Minibinder substitutions against an Actinomadura ATP/GTP-binding protein

The binder covers a patch of loops and short stretches of strand on an ATP/GTP-binding protein from Actinomadura. This surface mixes nonpolar side chains, exposed backbone and several positive charges. The binder is a helical protein of 71 residues.

Target sequence: MGLTDNEAVDAVNGPGGNAPPAQAPPTTLQLVDEALTTKGFPVPVVHTAPNGKTYVRVRTALWVDNFDVVQTEPVSAGDQTVQATAKPVSVRWNMGEDEFTCKSAGSKDGKSCNYTYKQSSARQPGGKYQITATITWNITWTCEGDDCDNAGGDLGERPISSGPTPLVVSEIQTNTGQ

Starting binder: DFDEFDDLMQRAGNLGELMKFLAKKAKKKFGKNYKKAKKYAKKFLDFYFGDDDKELKAELFQIFLEAYKKQ

Co-folded model of the target and the binder:
């Protein structure tokens, strides 16, 4: 019985202003992904002390720039607004002869993150190790509004790696000739 | 300040030469104050070797002392 101006379809296409979207609105997670993509994640910047050259058996301090919280701007579509927060949790170091994980950004004094080489870099291509660091963030998000599929969630871990940083590692010599 | 140590590490060709450079810098900073010069050298060695390699640290410390005395 829909015999008014839209009587046969009253339950289907409602009166006045019924312009159903040609496509469904984004899901909450699609909007979160948009927010993260728009924000982007920084590339870690590798630092060592000593810089550029160290020695076998010498404790070399390690640290990275960009070990920071990454928070998106709020992003809205329809009646939902999302915001994601990525907290840095660890740095995985590849030193060439070994890999390991530090649970901090490190520091120039080397107390929280350091490495001591066992072998010189003489046998490496170009006489240098190529160091990389990978920051892992843990990502969570929130959503507010009636269109939210969920009020929040955990997207898990997101690793981002640095480019290579060259480091010369010299043999130990204590010869004190003039 | 660890920046001055980094500069020395980059200039030296080997650890013995490094300790000679450290002794020269210590002499300029502390003159005849032997106690302060020894503390400075121990700070350097503790920074780069931590608690490990006690024999190497002792050898390098001796090189430092000999170079410091000769100035």
């Amino acid at each position: 019985m829909g015999l008014t101006d839209n009587e046969a379809v009253d339950a289907v296409n409602g009166p006045g202003g019924n312009a159903p979207p040609a496509q469904a609105p984004p899901t909450t997670l699609q909007l979160v992904d948009e927010a993260l993509t728009t924000k982007g994640f920084p590339v870690p910047v590798v630092h060592t002390a000593p810089n550029g050259k160290t020695y076998v058996r010498v404790r070399t301090a390690l640290w990275v720039d960009n070990f920071d919280v990454v928070q998106t701007e709020p992003v809205s579509a329809g009646d939902q607004t999302v915001q994601a927060t990525a907290k840095p949790v660890s740095v995985r170091w590849n030193m060439g002869e070994d890999e390991f994980t530090c649970k901090s950004a490190g520091s120039k004094d080397g107390k929280s993150c350091n490495y001591t080489y066992k072998q010189s870099s003489a046998r490496q291509p170009g006489g240098k190790y190529q160091i990389t660091a990978t920051i892992t963030w843990n990502i969570t998000w929130t959503c507010e509004g009636d269109d939210c599929d969920n009020a929040g969630g955990d997207l898990g871990e997101r690793p981002i790696s640095s480019g290579p940083t060259p480091l010369v590692v010299s043999e130990i010599q204590t010869n004190t000739g003039q | 300040d660890f920046d001055e140590f980094d500069d020395l590490m980059q200039r030296a060709g080997n650890l013995g030469e490094l300790m000679k450079f450290l002794a020269k810098k210590a002499k300029k900073k502390f003159g005849k104050n032997y106690k302060k010069a020894k503390k400075y050298a121990k700070k350097f060695l503790d920074f780069y070797f931590g608690d490990d390699d006690k024999e190497l640290k002792a050898e390098l410390f001796q090189i430092f002392l000999e170079a410091y005395k000769k100035q």

All structures and binding effects here are computed, and none is measured. Each mutant is compared with the parent sequence, meaning the best design so far. Target residues are marked as such, and all others belong to the binder.

Mutant 1. Our model suggests that F2S, Y48F and L56H together hinder recognition of the target. In the parent, Y48 rests on target P50 and V58, L56 lies against target R57 and I172, and F2 has no stable partner. The mutant cannot be placed reliably, so the cause is uncertain, though a polar histidine may suit the site of L56 poorly.

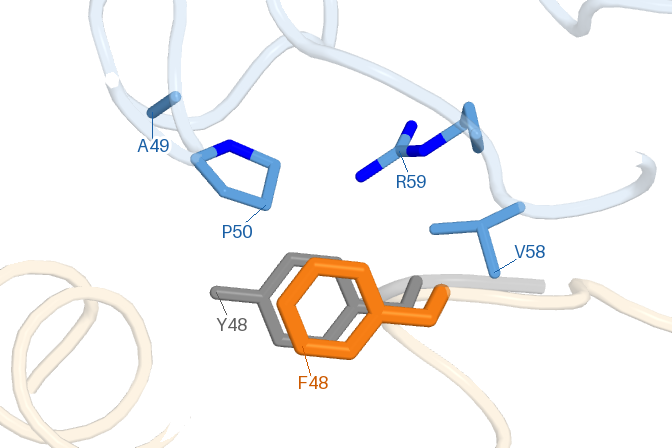
Y48F near target P50, V58 and R59, with the old side chain gray, the new one orange and target residues blue. Only one of the repeated predictions is pictured each time, with dashes for its possible hydrogen bonds; the description keeps to bonds found in a majority of the models.

Mutant 2. Against the parent sequence, the combination of G13K, E55D and Q62N likely ties on binding. Position 13 only grazes target K53 and Y55 as either glycine or lysine, and the two helix 4 positions have no lasting contact before or after. The parent stays.

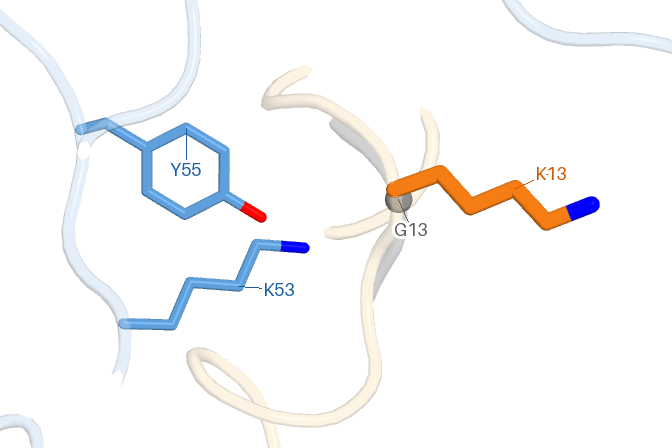
G13K beside target K53 and Y55.

Mutant 3. What L15M, Y48F and G50D produce is tighter predicted binding. M15 gives up the leucine's contact with target V58 but still touches target Y55 and I172 and keeps the backbone hydrogen bond to target Q173. F48 preserves the tyrosine's contacts, so the hydroxyl looks dispensable. D50 forms a salt bridge with target R59, which glycine hardly reached, and F2 now meets target A49 and K108. The added charge pair may help, but its share is not isolated. All three substitutions enter the parent.

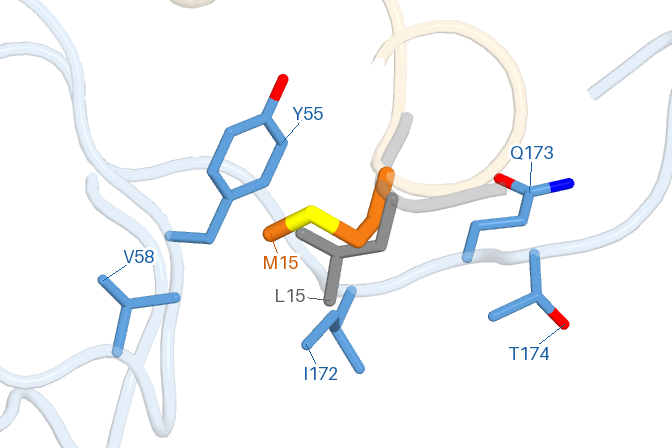
L15M among target Y55, V58, I172 and Q173.

Mutant 4. Our model suggests that N14K, F49D and L56A greatly hinder recognition. N14 lies against target Q173, while F49 and L56 both cover target R57 and I172, with F49 also on target V58. No dependable pose remains. Trading a ring for a charge and shortening the leucine plausibly strips away this nonpolar cover.

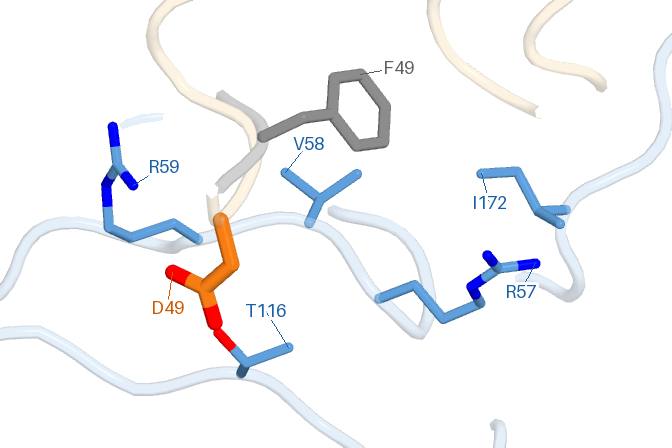
F49D, laid onto the earlier design's pose, near target R57, V58 and I172.

Mutant 5. Against the parent sequence, D3L with L56M likely loses on binding, and its position on the target is uncertain. Leucine cannot make the salt bridge that D3 forms with target K108. Methionine remains nonpolar but may fit target R57 and I172 less well than the branched leucine. Either change could be responsible.

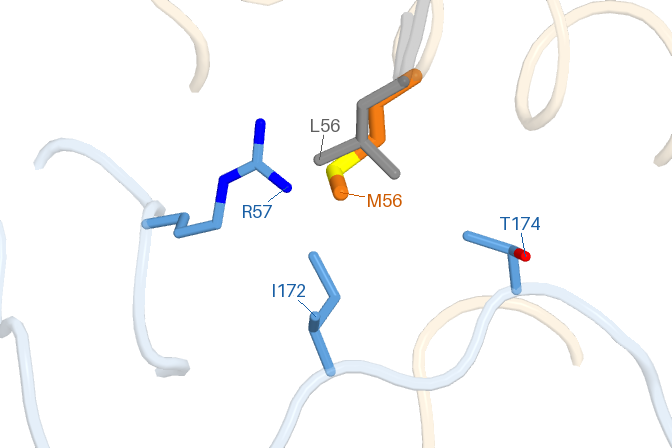
L56M near target R57, I172 and T174.

Mutant 6. N14A, L60H and I63L produce weaker predicted binding, with no well-defined pose. In the parent, N14 touches target Q173, and both L60 and I63 rest on target T174. Changing the polarity of one and the branching of the other may disturb how helix 4 sits there.

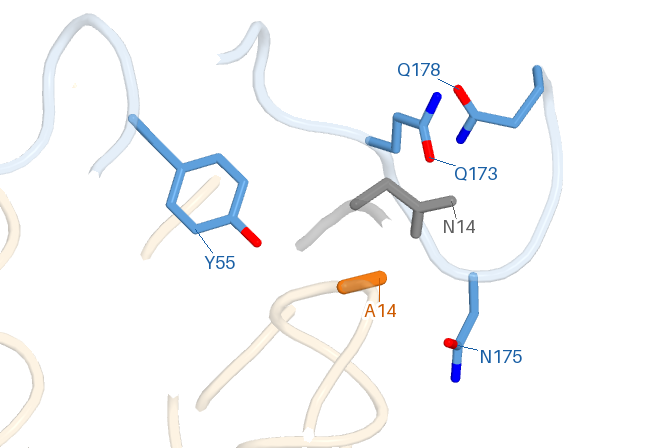
N14A near target Q173 and N175.

Mutant 7. Our model suggests that M9F and N14S greatly enhance recognition. F9 retains the methionine's contacts with target P50 and Y55 and extends to target V58, while F48 loses touch with target P50. S14 stays against target Q173 and adds a hydrogen bond to the backbone of target N175. A broad ring on the nonpolar patch and a small hydroxyl beside the loop could both contribute. The pair is carried forward.

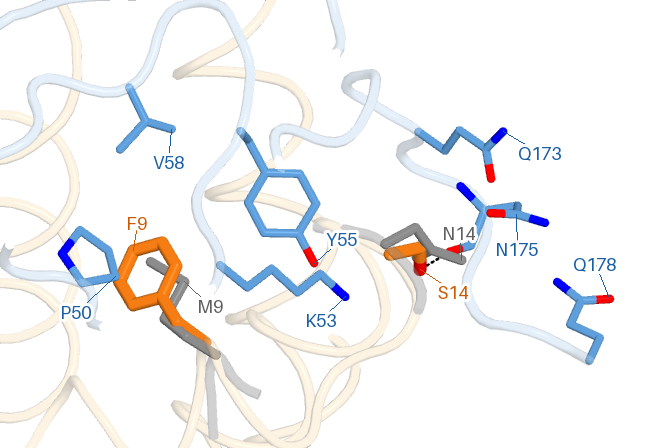
M9F and N14S with target P50, Y55, V58, Q173 and N175.

Mutant 8. Against the parent sequence, the set F9D, G13L and S14T likely loses heavily on binding. No reliable pose shows what becomes of the light contact of G13 or the hydrogen bond of S14. The most plausible cause is F9D, which puts a carboxylate where a ring covers target P50, Y55 and V58.

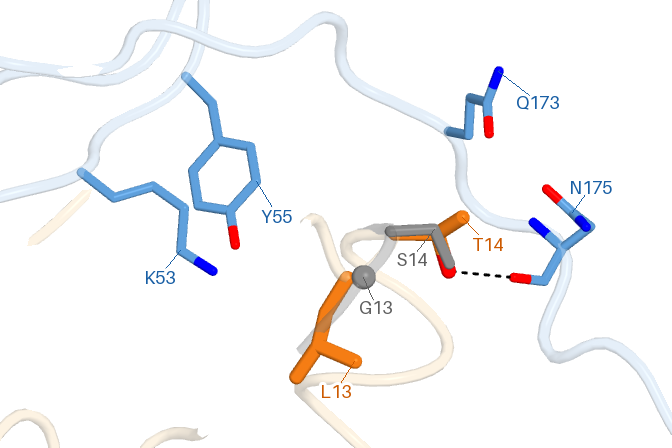
S14T and G13L near target K53, Y55, Q173 and N175.

Mutant 9. What M15L and Y34K produce is weaker predicted binding. Position 34 is off the interface in both designs. L15 still touches target Y55 and I172 but lacks the backbone hydrogen bond to target Q173. F49 loses target I172, although its backbone gains a bond to target R59. This hints that the flexible methionine fits here better.

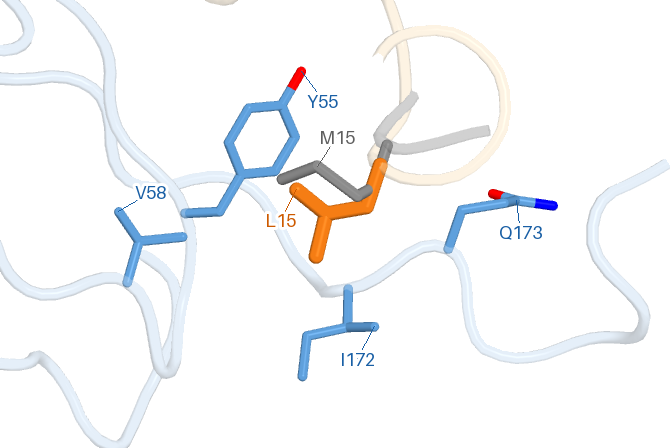
M15L among target Y55, V58, I172 and Q173.

Mutant 10. Our model suggests that D6N, G16Q and F48I strongly hinder recognition. N6 keeps its hydrogen bond to the backbone of target N51 and adds contact with target P50, and I48 retains the phenylalanine's partners. However, positions 15 and 16 lose their backbone bonds to target Q173, and S14 loses target Q173 and N175. A new bond from E59 to target T176 does not appear to compensate. A side chain at position 16 may prevent the close approach that glycine allows.

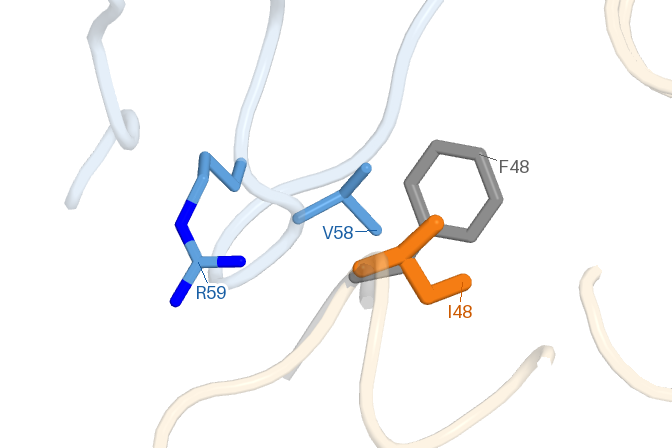
F48I beside target V58 and R59.

Mutant 11. Against the parent sequence, the combination of F2V, A12S and A67N likely wins on binding. V2 touches target K108, whereas F2 lay on target A49 and P50, and both D6 and F48 now reach target P50. S12 keeps the alanine's backbone bond to target K53, and position 67 remains off the interface. The smaller valine may let its neighbors settle around the proline. This mutant becomes the parent.

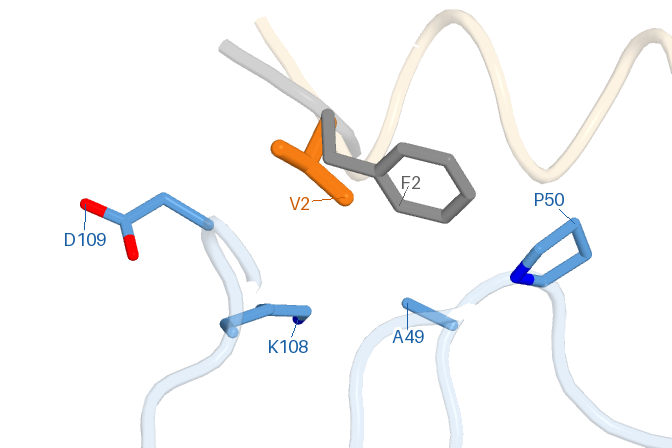
F2V near target A49, P50 and K108.

Mutant 12. M15L, E17H and F47I produce much weaker predicted binding. L15 keeps the methionine's contacts, and position 17 shifts from brushing target T176 to brushing target N175. I47 retains the backbone bond to target R59 but loses the ring's contact with target D109. Elsewhere, D6 comes off target P50 and F49 off target I172, while the S12 backbone gains a bond to target Y55. The lost packing may contribute.

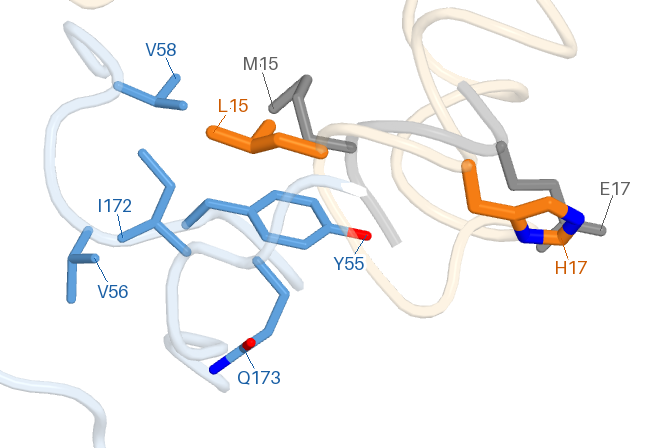
M15L and E17H, shown with target Y55, V58, I172 and Q173.

Mutant 13. Our model suggests that S14Y, L56S and E59L greatly hinder recognition, leaving no convincing pose. Tyrosine may crowd the place of S14 beside target Q173. Serine offers little surface to target R57 and I172, and leucine cannot replace the hydrogen bond from E59 to target T174.

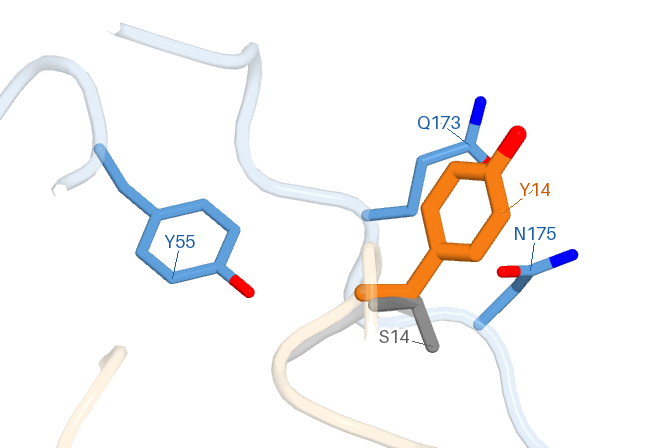
S14Y near target Y55, Q173 and N175.

Mutant 14. Against the parent sequence, R11K with M15L likely loses on binding. Position 11 has no regular partner either way, which points toward the leucine. Its backbone bond to target Q173 disappears, F49 and L56 both lose target I172, and D6 loses target P50. New hydrogen bonds from S12 to target Y55 apparently fail to offset this.

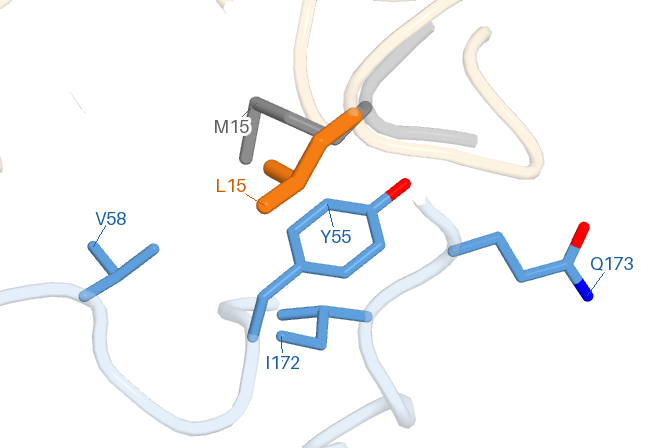
M15L with target Y55, V58, I172 and Q173.

Mutant 15. What S14M, F47I and F48M produce is far weaker predicted binding, without a trustworthy pose. In the parent, F47 covers target D109, F48 covers target P50 and V58, and both bond through their backbones to target R59. Removing both rings may unseat this end of helix 3, though the longer side chain beside target Q173 could also interfere.

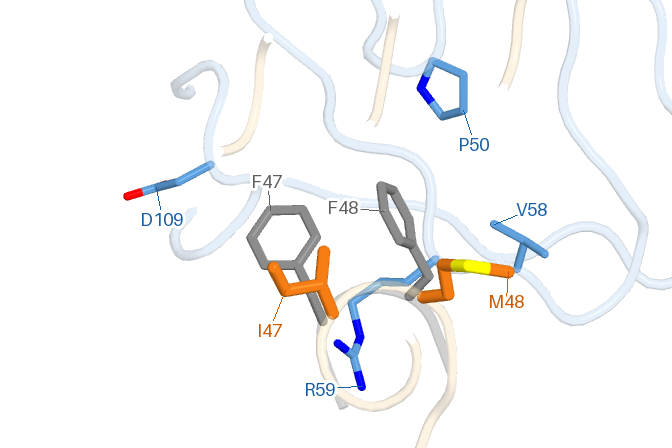
F48M and F47I near target P50, V58, R59 and D109.

Mutant 16. Our model suggests that D3E, F48D and L56F severely hinder recognition, and the binder's placement is unresolved. E3 preserves the charge that pairs with target K108, but D48 brings a charge to nonpolar target P50 and V58, a probable mismatch. F56 may also be too bulky beside target R57 and I172.

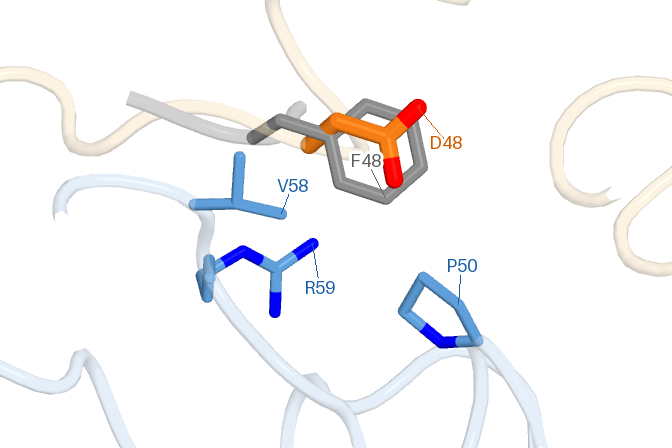
F48D near target P50, V58 and R59.

Mutant 17. Against the parent sequence, the set D6M, Q10R and E59Q likely loses by a wide margin on binding. D6 and Q10 each hydrogen-bond to the backbone of target N51, and both bonds vanish. M6 rests on target A49 and P50, while R10 finds no lasting partner. Q59 keeps the glutamate's contacts with target T174, so the helix 1 changes are the likelier cause.

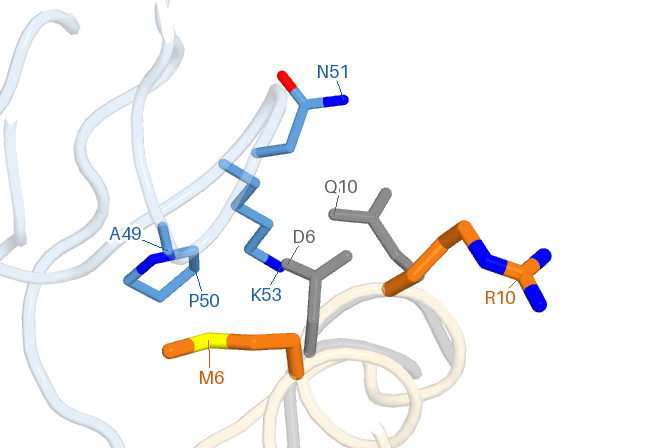
D6M and Q10R near target A49, P50, N51 and K53.

Mutant 18. M15L and E17H produce much weaker predicted binding. L15 holds the methionine's contacts, H17 meets target Q178, and the S12 backbone bonds to target Y55, but F49 loses target R57 and I172. The large drop in mutant 12 therefore does not require F47I. Since mutants 9 and 14 carry M15L with smaller losses, E17H probably adds a cost, which its own contacts do not explain.

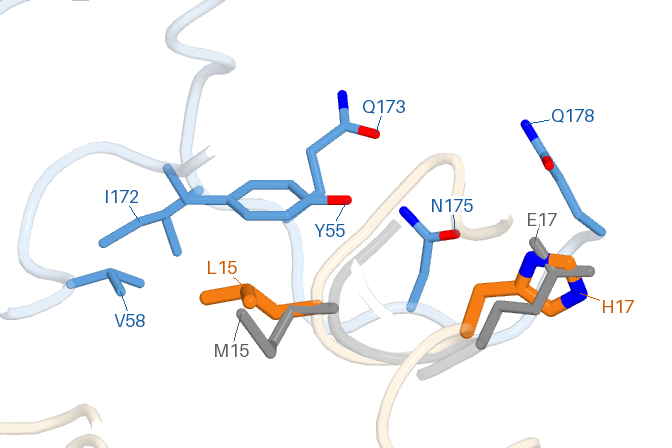
M15L and E17H with target Y55, I172, Q173, N175 and Q178.

The best design is mutant 11, which is predicted to bind far better than the starting binder and has a confidently modelled interface. It carries F2V, M9F, A12S, N14S, L15M, Y48F, G50D and A67N.

Final binder: DVDEFDDLFQRSGSMGELMKFLAKKAKKKFGKNYKKAKKYAKKFLDFFFDDDDKELKAELFQIFLENYKKQ

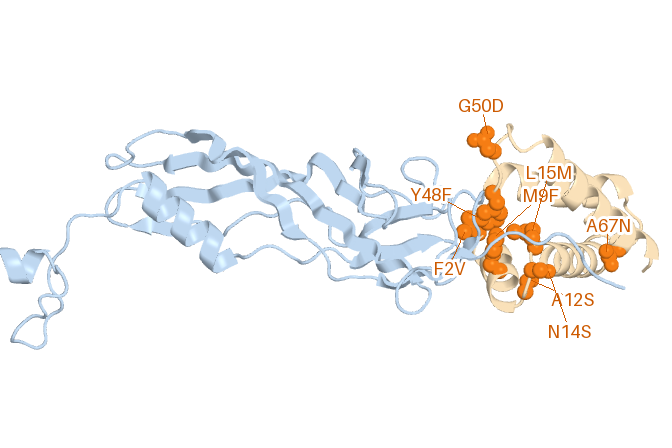
The final complex, with the target pale blue, the binder pale orange and side chains that differ from the start as orange spheres.

Because every mutant combines substitutions, preferences at single positions are inferences. The predictions favor nonpolar cover over target P50, Y55, V58 and I172, supplied by aromatic rings at binder positions 9, 48 and 49, methionine at 15 and leucine at 56. Every replacement of L56 occurs in a mutant with weaker predicted binding, as does every return to leucine at 15. At the edges, F47 covers target D109 and I63 rests on target T174.

Around this core, the predictions favor a small serine at 14 and glycine at 16 beside target Q173, hydrogen-bonding side chains at 6 and 10 for the backbone of target N51, and another at 59 for target T174. The backbone at positions 46 to 48 bonds to target R59. Acidic D3 and D53 pair with target K108 and R57. The D50 salt bridge and the S14 bond to target N175 are absent from the final model, so neither looks essential.

The predictions disfavor charges in place of the core rings, bulk at 14 or 16, histidine at 17 alongside leucine at 15, and the loss of both hydrogen bonds to target N51.